# Side-chain swaps in a minibinder against a STAS domain-containing protein

We start with an 80-residue minibinder that lays a strand and a helix against its target, a STAS domain-containing protein from Verrucomicrobiota. Every structure here is computed, and every verdict on binding is a prediction rather than a measurement.

Target: MESSIQVGVNGPAVWVRVEGKGSFLNSGNFKEFAREMVNRGYREFVVDLENCVMMDSTFMGTLAGVALRLKELGQGNLHVVHCRQRSRELLSGLGLDQIFDIHANGSAAPECELLKNQPKPASSEGEKEERAKEMLDAHEALCEAAPENLARFKDVLDFLKQDLRHETASK

Starting binder: QIYMAREPANLEERERELEAAIREVEAGEPGPGGEVQVVLVEDGYELSFPMDDEEDKEKALRLLRRALSTTRREIREARQ

A model of the two together, with the target as the first chain:
């Protein structure tokens, strides 16, 4: 089954539907979309996990980054709806139940469309560097959201920081 | 001990998961849009790595081998 992110709006809320797996492949495009919507003044995000079967740490960290940004602005919230037991376990396993407003149920999603710039291979050094930076940012957000994540992701963080320094030095 | 259950409860299981992930990456062929997933069941999360080319494959292996080394050190330290 092909994974995708679908987006829409319902009044003041941005809706984000995760189909299949939320992963590093779609996290950068989602981050850019979320940034644009916040810049347009949206402060309420609804992440719909009805059809989500899995999320990796990069995607969950990207969600955490959005929630932390909203908190920094002093307005708004990130809501997770149709969050079944497995998805709740993933989110709470990384301590994200403390920064998300999580619900097992919720209203039906509004009409949504496929997020533009769907996942694509990274082949250039610039594209690989951008992806590594996005992965690093996501894991730093997880650590900001829950301090126990520092020990959990120490090797990931150290590796990504080293990788980005090597990319910079090679230029 | 009074925190949430995010502490690895079985370092030996994490070691086995990392060893399996390394074998899977070593056997995998990279290609555009490729990825590899490592499910860390005892930790309750999944790491995913790009596998678009040989450079990505080597990076994934280096990270996984570092994590395995860290886990093995923790096992030794837990045994005193």
């Amino acid at each position: 089954m092909e994974s995708s992110i679908q987006v829409g709006v319902n009044g003041p809320a941005v809706w984000v539907r995760v189909e299949g797996k939320g992963s590093f492949l779609n996290s950068g495009n989602f981050k850019e979309f979320a940034r644009e919507m916040v810049n347009r003044g949206y402060r309420e995000f609804v992440v719909d996990l009805e059809n989500c079967v899995m999320m990796d740490s990069t995607f969950m960290g990207t969600l955490a980054g959005v929630a932390l940004r909203l908190k920094e602005l002093g307005q708004g919230n990130l809501h997770v709806v149709h969050c079944r037991q497995r998805s709740r376990e993933l989110l709470s396993g990384l301590g994200l139940d403390q920064i998300f407003d999580i619900h097992a149920n919720g209203s039906a999603a509004p009409e949504c469309e496929l997020l533009k710039n769907q996942p694509k291979p990274a082949s250039s050094e610039g594209e690989k560097e951008e992806r590594a930076k996005e992965m690093l940012d996501a894991h730093e957000a997880l650590c900001e959201a829950a301090p126990e994540n520092l020990a959990r992701f120490k090797d990931v963080l150290d590796f990504l920081k080293q990788d980005l320094r090597h990319e910079t030095a090679s230029k | 001990q009074i925190y949430m259950a995010r502490e690895p409860a079985n370092l030996e299981e994490r070691e086995r998961e990392l060893e399996a992930a390394i074998r899977e990456v070593e056997a995998g062929e990279p290609g555009p849009g490729g990825e590899v997933q490592v499910v860390l069941v005892e930790d309750g999360y999944e790491l995913s790595f790009p596998m678009d080319d040989e450079e990505d494959k080597e990076k994934a292996l280096r990270l996984l081998r570092r994590a395995l080394s860290t886990t093995r050190r923790e096992i030794r330290e837990a045994r005193q």

The binder's third strand pairs backbone to backbone with target Ser57 and rests against target Phe24 and Leu94. The following loop offers acidic side chains to target Lys128 and Arg131. The binder's second helix then runs along the target helix carrying Val156 and Phe159. This design is our current lead, and each mutant is built on, and compared with, whichever design holds that place.

## S48A + E55F

Binder Ser48 touches target Phe24 and hydrogen-bonds to the target's Lys21 and Asp56. Binder Glu55 sits near a like charge, target Glu167.

Predicted affinity decreases sharply, and no reliable pose emerges. Losing the hydroxyl or adding an aromatic ring amid charges could be responsible, but we cannot separate the two.

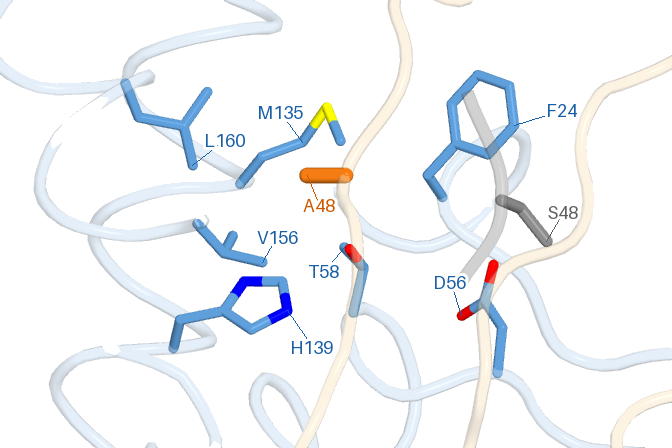
S48A overlaid on the earlier pose near target Phe24 and Asp56, with the old side chain gray, the new one orange and target residues blue. Throughout, dashed lines are the polar contacts of just the one model drawn; the text follows the consensus of the predictions, so the two can differ.

## E35D + F49D

Binder Glu35 rests against target Phe24, which binder Phe49 only grazes.

This mutant ranks far lower and cannot be placed with confidence. Putting a charge on the strand near hydrophobic target surface is a plausible cause.

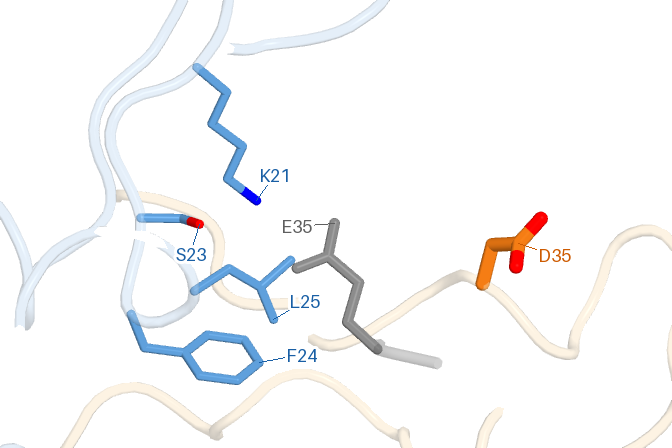
E35D overlaid on the earlier pose, near target Lys21 and Phe24.

## D52K + A78E

Binder Asp52 forms a salt bridge with target Arg131 and contacts the target's Pro121 and Ala122. Binder Ala78 makes no lasting contact.

Predicted affinity decreases. The new lysine merely brushes target Glu127, and the pose shifts. Reversing the charge opposite an arginine is the likely cost.

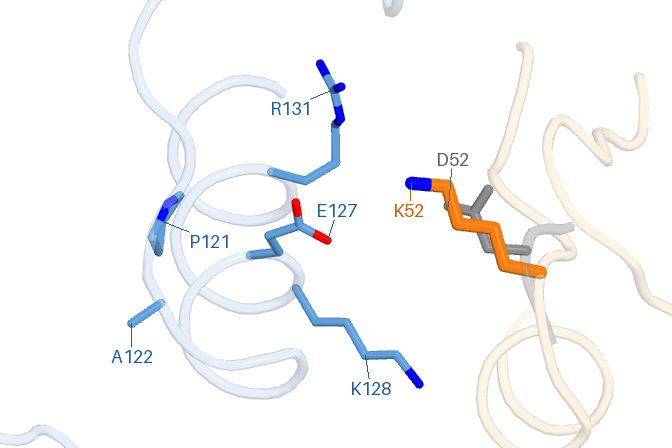
D52K beside target Glu127 and Arg131.

## K59F + L63F

Binder Lys59 lies on target Phe159 and pairs with the target's Asp163 and Glu167. Binder Leu63 covers target Val156 and Phe159.

The ranking hardly moves, so we keep the starting design. In a shifted pose, binder Phe63 keeps the same partners, while Phe59 adds target Ala132 and Leu160. Extra packing may offset the lost salt bridges.

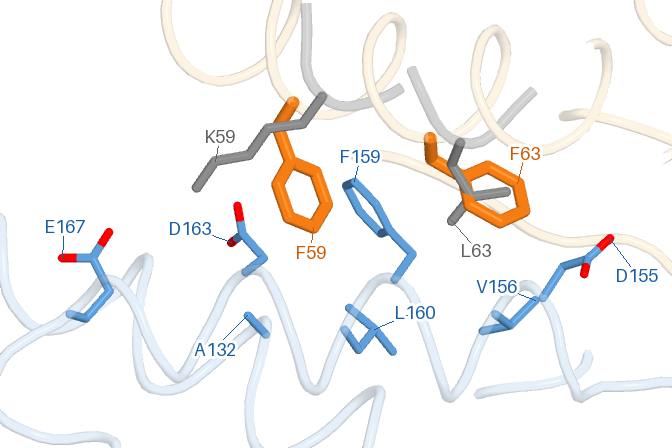
K59F and L63F facing target Val156, Phe159 and Asp163.

## Y45I + R62K

Binder Tyr45 sits against target Leu94, Arg152 and Phe153, while binder Arg62 just reaches target Phe159.

Predicted affinity increases, and this becomes the current lead. The isoleucine keeps target Leu94, and the lysine settles onto target Phe159. The strand also gains a backbone hydrogen bond to target Asp56 and contact with target Met135, so perhaps a smaller side chain lets it seat better.

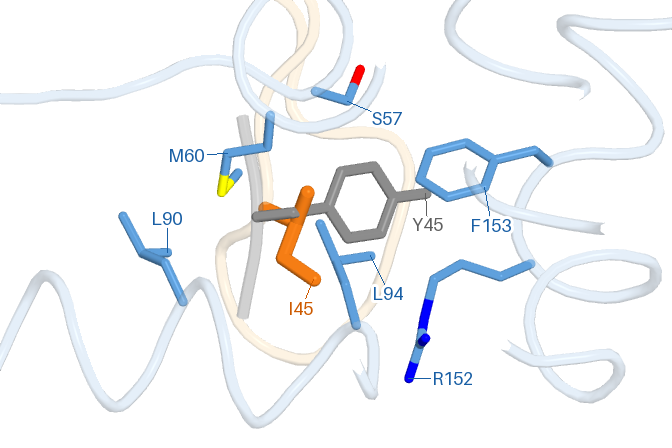
Y45I among target Leu94, Arg152 and Phe153.

## L47T + A67H

Binder Leu47 contacts target Met135 and Val156, and binder Ala67 skims target Asp155.

The pair ranks higher, and both swaps carry forward. The threonine keeps target Val156 and hydrogen-bonds to target Ser57, which suggests that a small polar side chain suits this partly polar spot. The histidine leans on target Asp155, and binder Asp43 now lies against target Arg152.

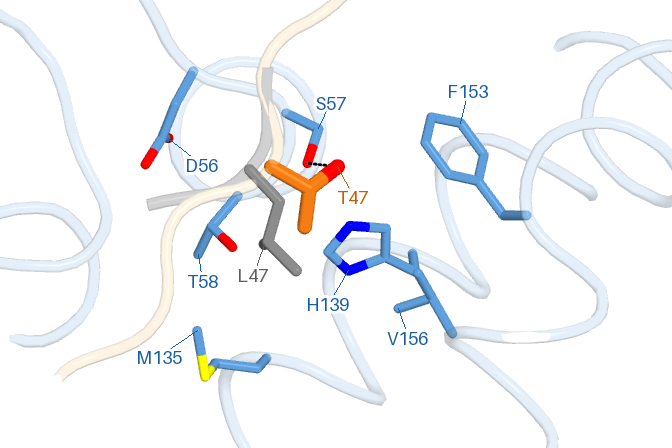
L47T near target Ser57, Met135 and Val156.

## D56V + K59A

The binder's own Asp56 pairs with target Lys128 and Arg131, and its Lys59 with target Asp163 and Glu167.

We see a large decrease in predicted affinity. Both replacements scarcely reach the target. Unlike the earlier phenylalanine at position 59, they probably offer too little packing to repay the missing salt bridges.

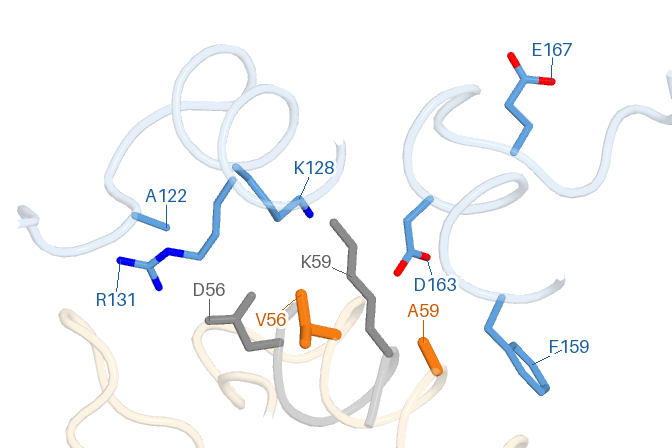
D56V and K59A with target Lys128, Arg131, Phe159 and Asp163.

## D43Q + D52K

These two binder aspartates form salt bridges, Asp43 with target Arg152 and Asp52 with target Arg131.

The result ranks far below the current lead. The glutamine makes only glancing contacts, and the lysine finds target Glu127 but sits close to the positive Arg131. Breaking both original pairs probably outweighs a new bridge from binder Glu42 to target Arg152.

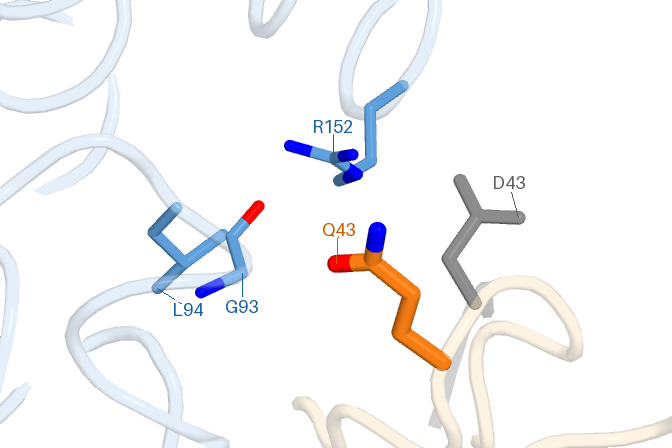
D43Q near target Gly93 and Arg152.

## D43I + E55D

Again we swap binder Asp43, the partner of target Arg152, now together with binder Glu55, which rests on target Lys128.

Predicted affinity decreases steeply. The isoleucine touches target Gly93 instead, while the new aspartate gains a salt bridge to target Lys128. The lost pairing with the arginine looks the likelier cause.

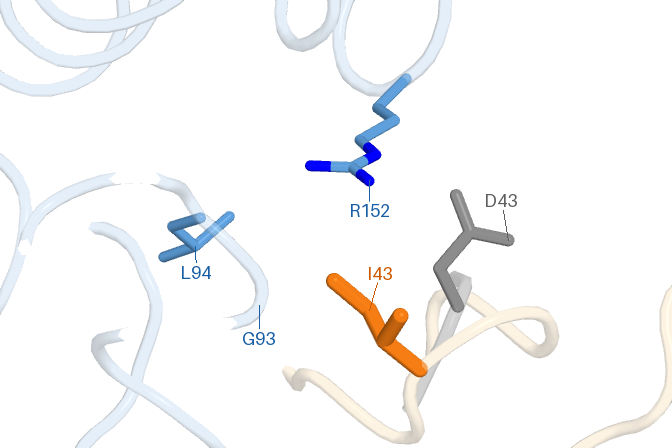
D43I near target Gly93, Leu94 and Arg152.

## Q37F + T47M

Binder Gln37 lies against target Phe24, and binder Thr47 holds its hydrogen bond to target Ser57.

This one ranks lower. The phenylalanine reaches target Lys21 and Met54, and the methionine spreads over target Met135, His139 and Val156. That added packing may not make up for losing the threonine's hydrogen bond.

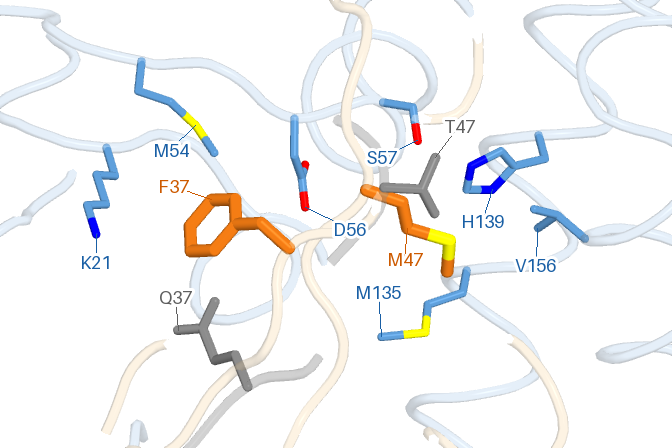
Q37F and T47M with target Lys21, Met54, Ser57 and Met135.

## I45L + S48W

On the binder's strand, Ile45 touches target Ser57 and Leu94, and Ser48 touches target Phe24.

Here predicted affinity decreases greatly. The leucine keeps only target Leu94, while the tryptophan stretches across the target's Lys21, Ser23, Phe24, Met54 and Asp56. Its bulk may unsettle the fit elsewhere, since packing against target Arg152 and Asp155 is reduced.

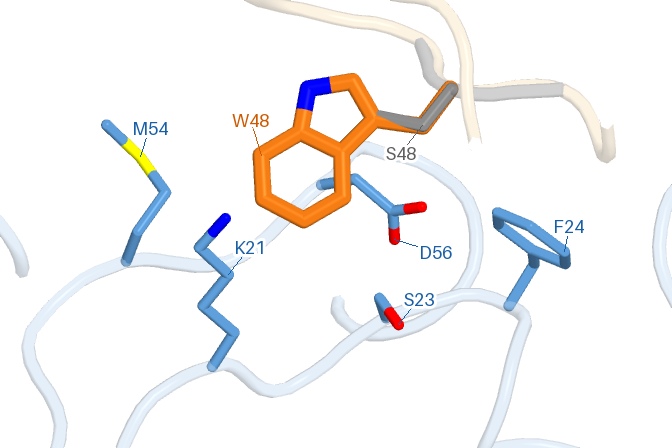
S48W against target Lys21, Phe24, Met54 and Asp56.

## E42Q + H67A

Binder Glu42 only brushes target Arg152. Binder His67, which returns to alanine, rests on target Asp155.

The mutant ranks higher and takes over as the current lead. The glutamine hydrogen-bonds to the backbone of target Arg152, plausibly because an amide can donate where a carboxylate cannot. The alanine gives up most of the contact with target Asp155, so the histidine appears dispensable.

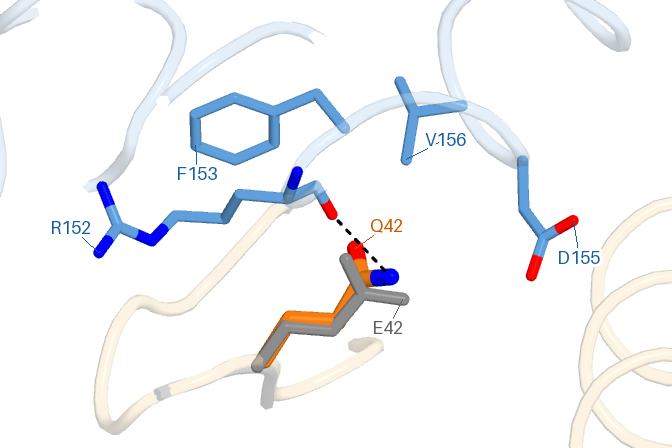
E42Q beside target Arg152 and Phe153.

## S48I + E55D

Binder Ser48 now sits on target Phe24 and Asp56, and binder Glu55 on target Lys128.

Predicted affinity is essentially unchanged, and neither swap is kept. The isoleucine adds target Met54, and the aspartate pairs with target Lys128 but lies near the negative target Glu167. Gains and costs may cancel, and position 48 apparently can do without a hydroxyl here.

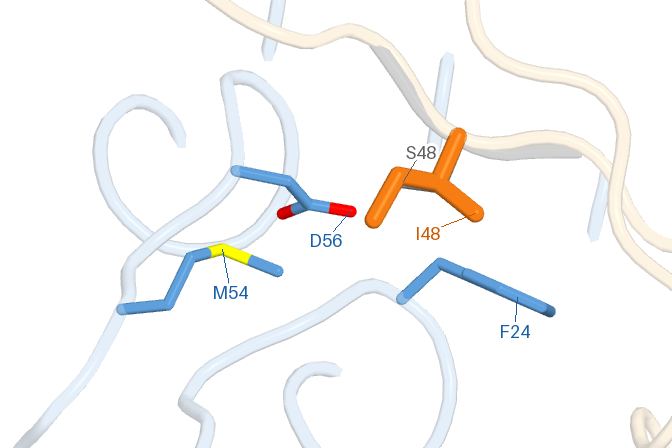
S48I with target Phe24, Met54 and Asp56.

## F49I + E55I

Binder Phe49 contacts target Met135 and Phe159, while binder Glu55 lies along target Lys128.

Together these swaps rank much lower. Binder Ile49 keeps both partners, so its contacts explain little. Binder Ile55 loses touch with the target, and the neighbouring binder Asp56 loses its bridge to target Lys128, which points to a disturbed charged patch.

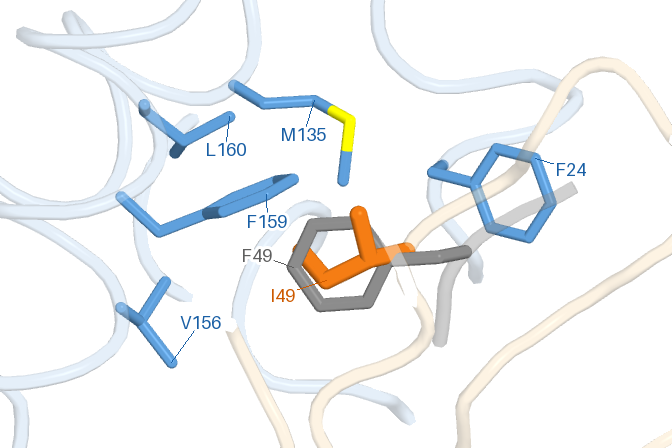
F49I near target Met135 and Phe159.

## D43Y + P50I

Binder Asp43 pairs with target Arg152, and binder Pro50 nestles against target Phe24 and Arg131.

Predicted affinity decreases by a wide margin. The tyrosine still touches target Arg152, but the salt bridge is gone, as is the hydrogen bond from binder Gln42. The isoleucine trades target Arg131 for Leu25 and Pro121. Either swap could be costly, though every mutant that replaces this aspartate has fared poorly.

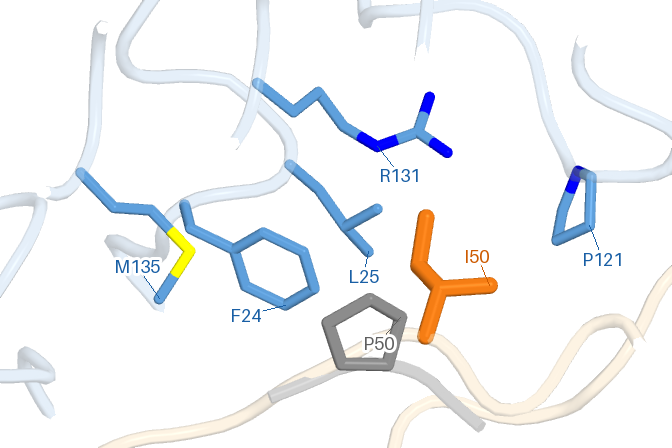
P50I among target Phe24, Leu25, Pro121 and Arg131.

## F49H + R66L

Binder Phe49 spans target Met135 and Phe159. Binder Arg66 touches the target's Asp155, pairs with its Asp158 and hydrogen-bonds to its Gln162.

This mutant ranks about level with the current lead, which stays. Both new side chains lie on target Phe159, and that packing may compensate for the lost polar contacts.

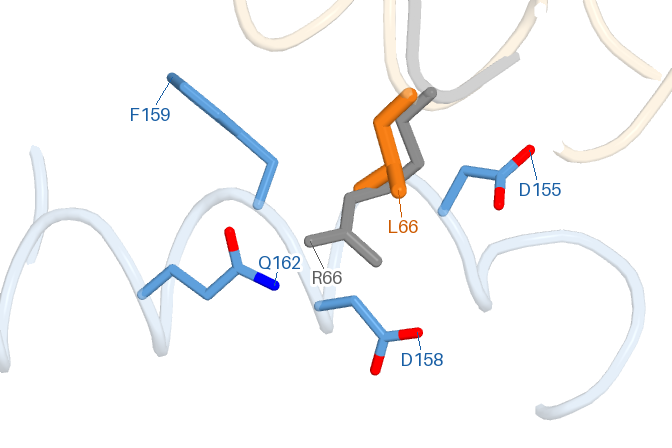
R66L near target Asp155, Asp158, Phe159 and Gln162.

## What this target wants

The best design in the series carries E42Q + Y45I + L47T + R62K, and its predicted affinity is far above that of the start.

Final binder: QIYMAREPANLEERERELEAAIREVEAGEPGPGGEVQVVLVQDGIETSFPMDDEEDKEKALKLLRRALSTTRREIREARQ

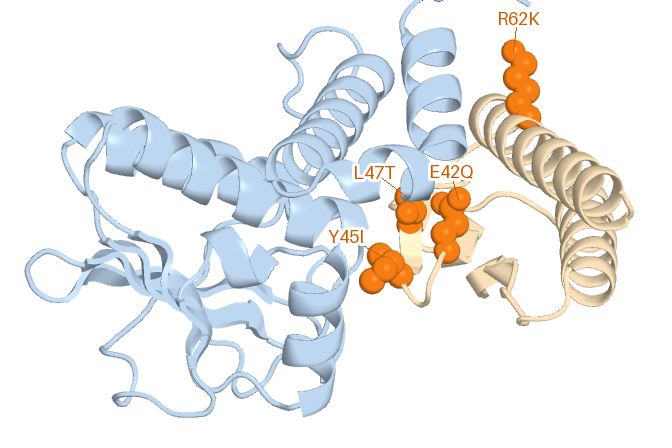
The whole final complex, with the target pale blue, the binder pale orange and side chains that differ from the start as orange spheres.

Because the swaps come in pairs, preferences at single positions remain inferences. Along the binder's third strand, the predictions favor compact side chains: isoleucine at 45 against target Leu94, and threonine at 47 bonding to target Ser57. Binder position 48 accepts serine or isoleucine, position 49 does best with a ring, and proline is the safer choice at 50.

Around that strand, they favor polar partners for the target's basic residues. Binder Gln42 and Asp43 hold target Arg152, while acids at binder positions 52, 53, 55 and 56 face target Lys128 and Arg131. On the binder's helix, positions 59, 62 and 63 need enough length to cover target Phe159, and hydrophobic packing there seems able to stand in for salt bridges.

The predictions argue against removing or reversing those acids, placing a charge at 49, trimming 59 to alanine, or loading the strand with bulk at 47 and 48, even when that bulk adds contacts.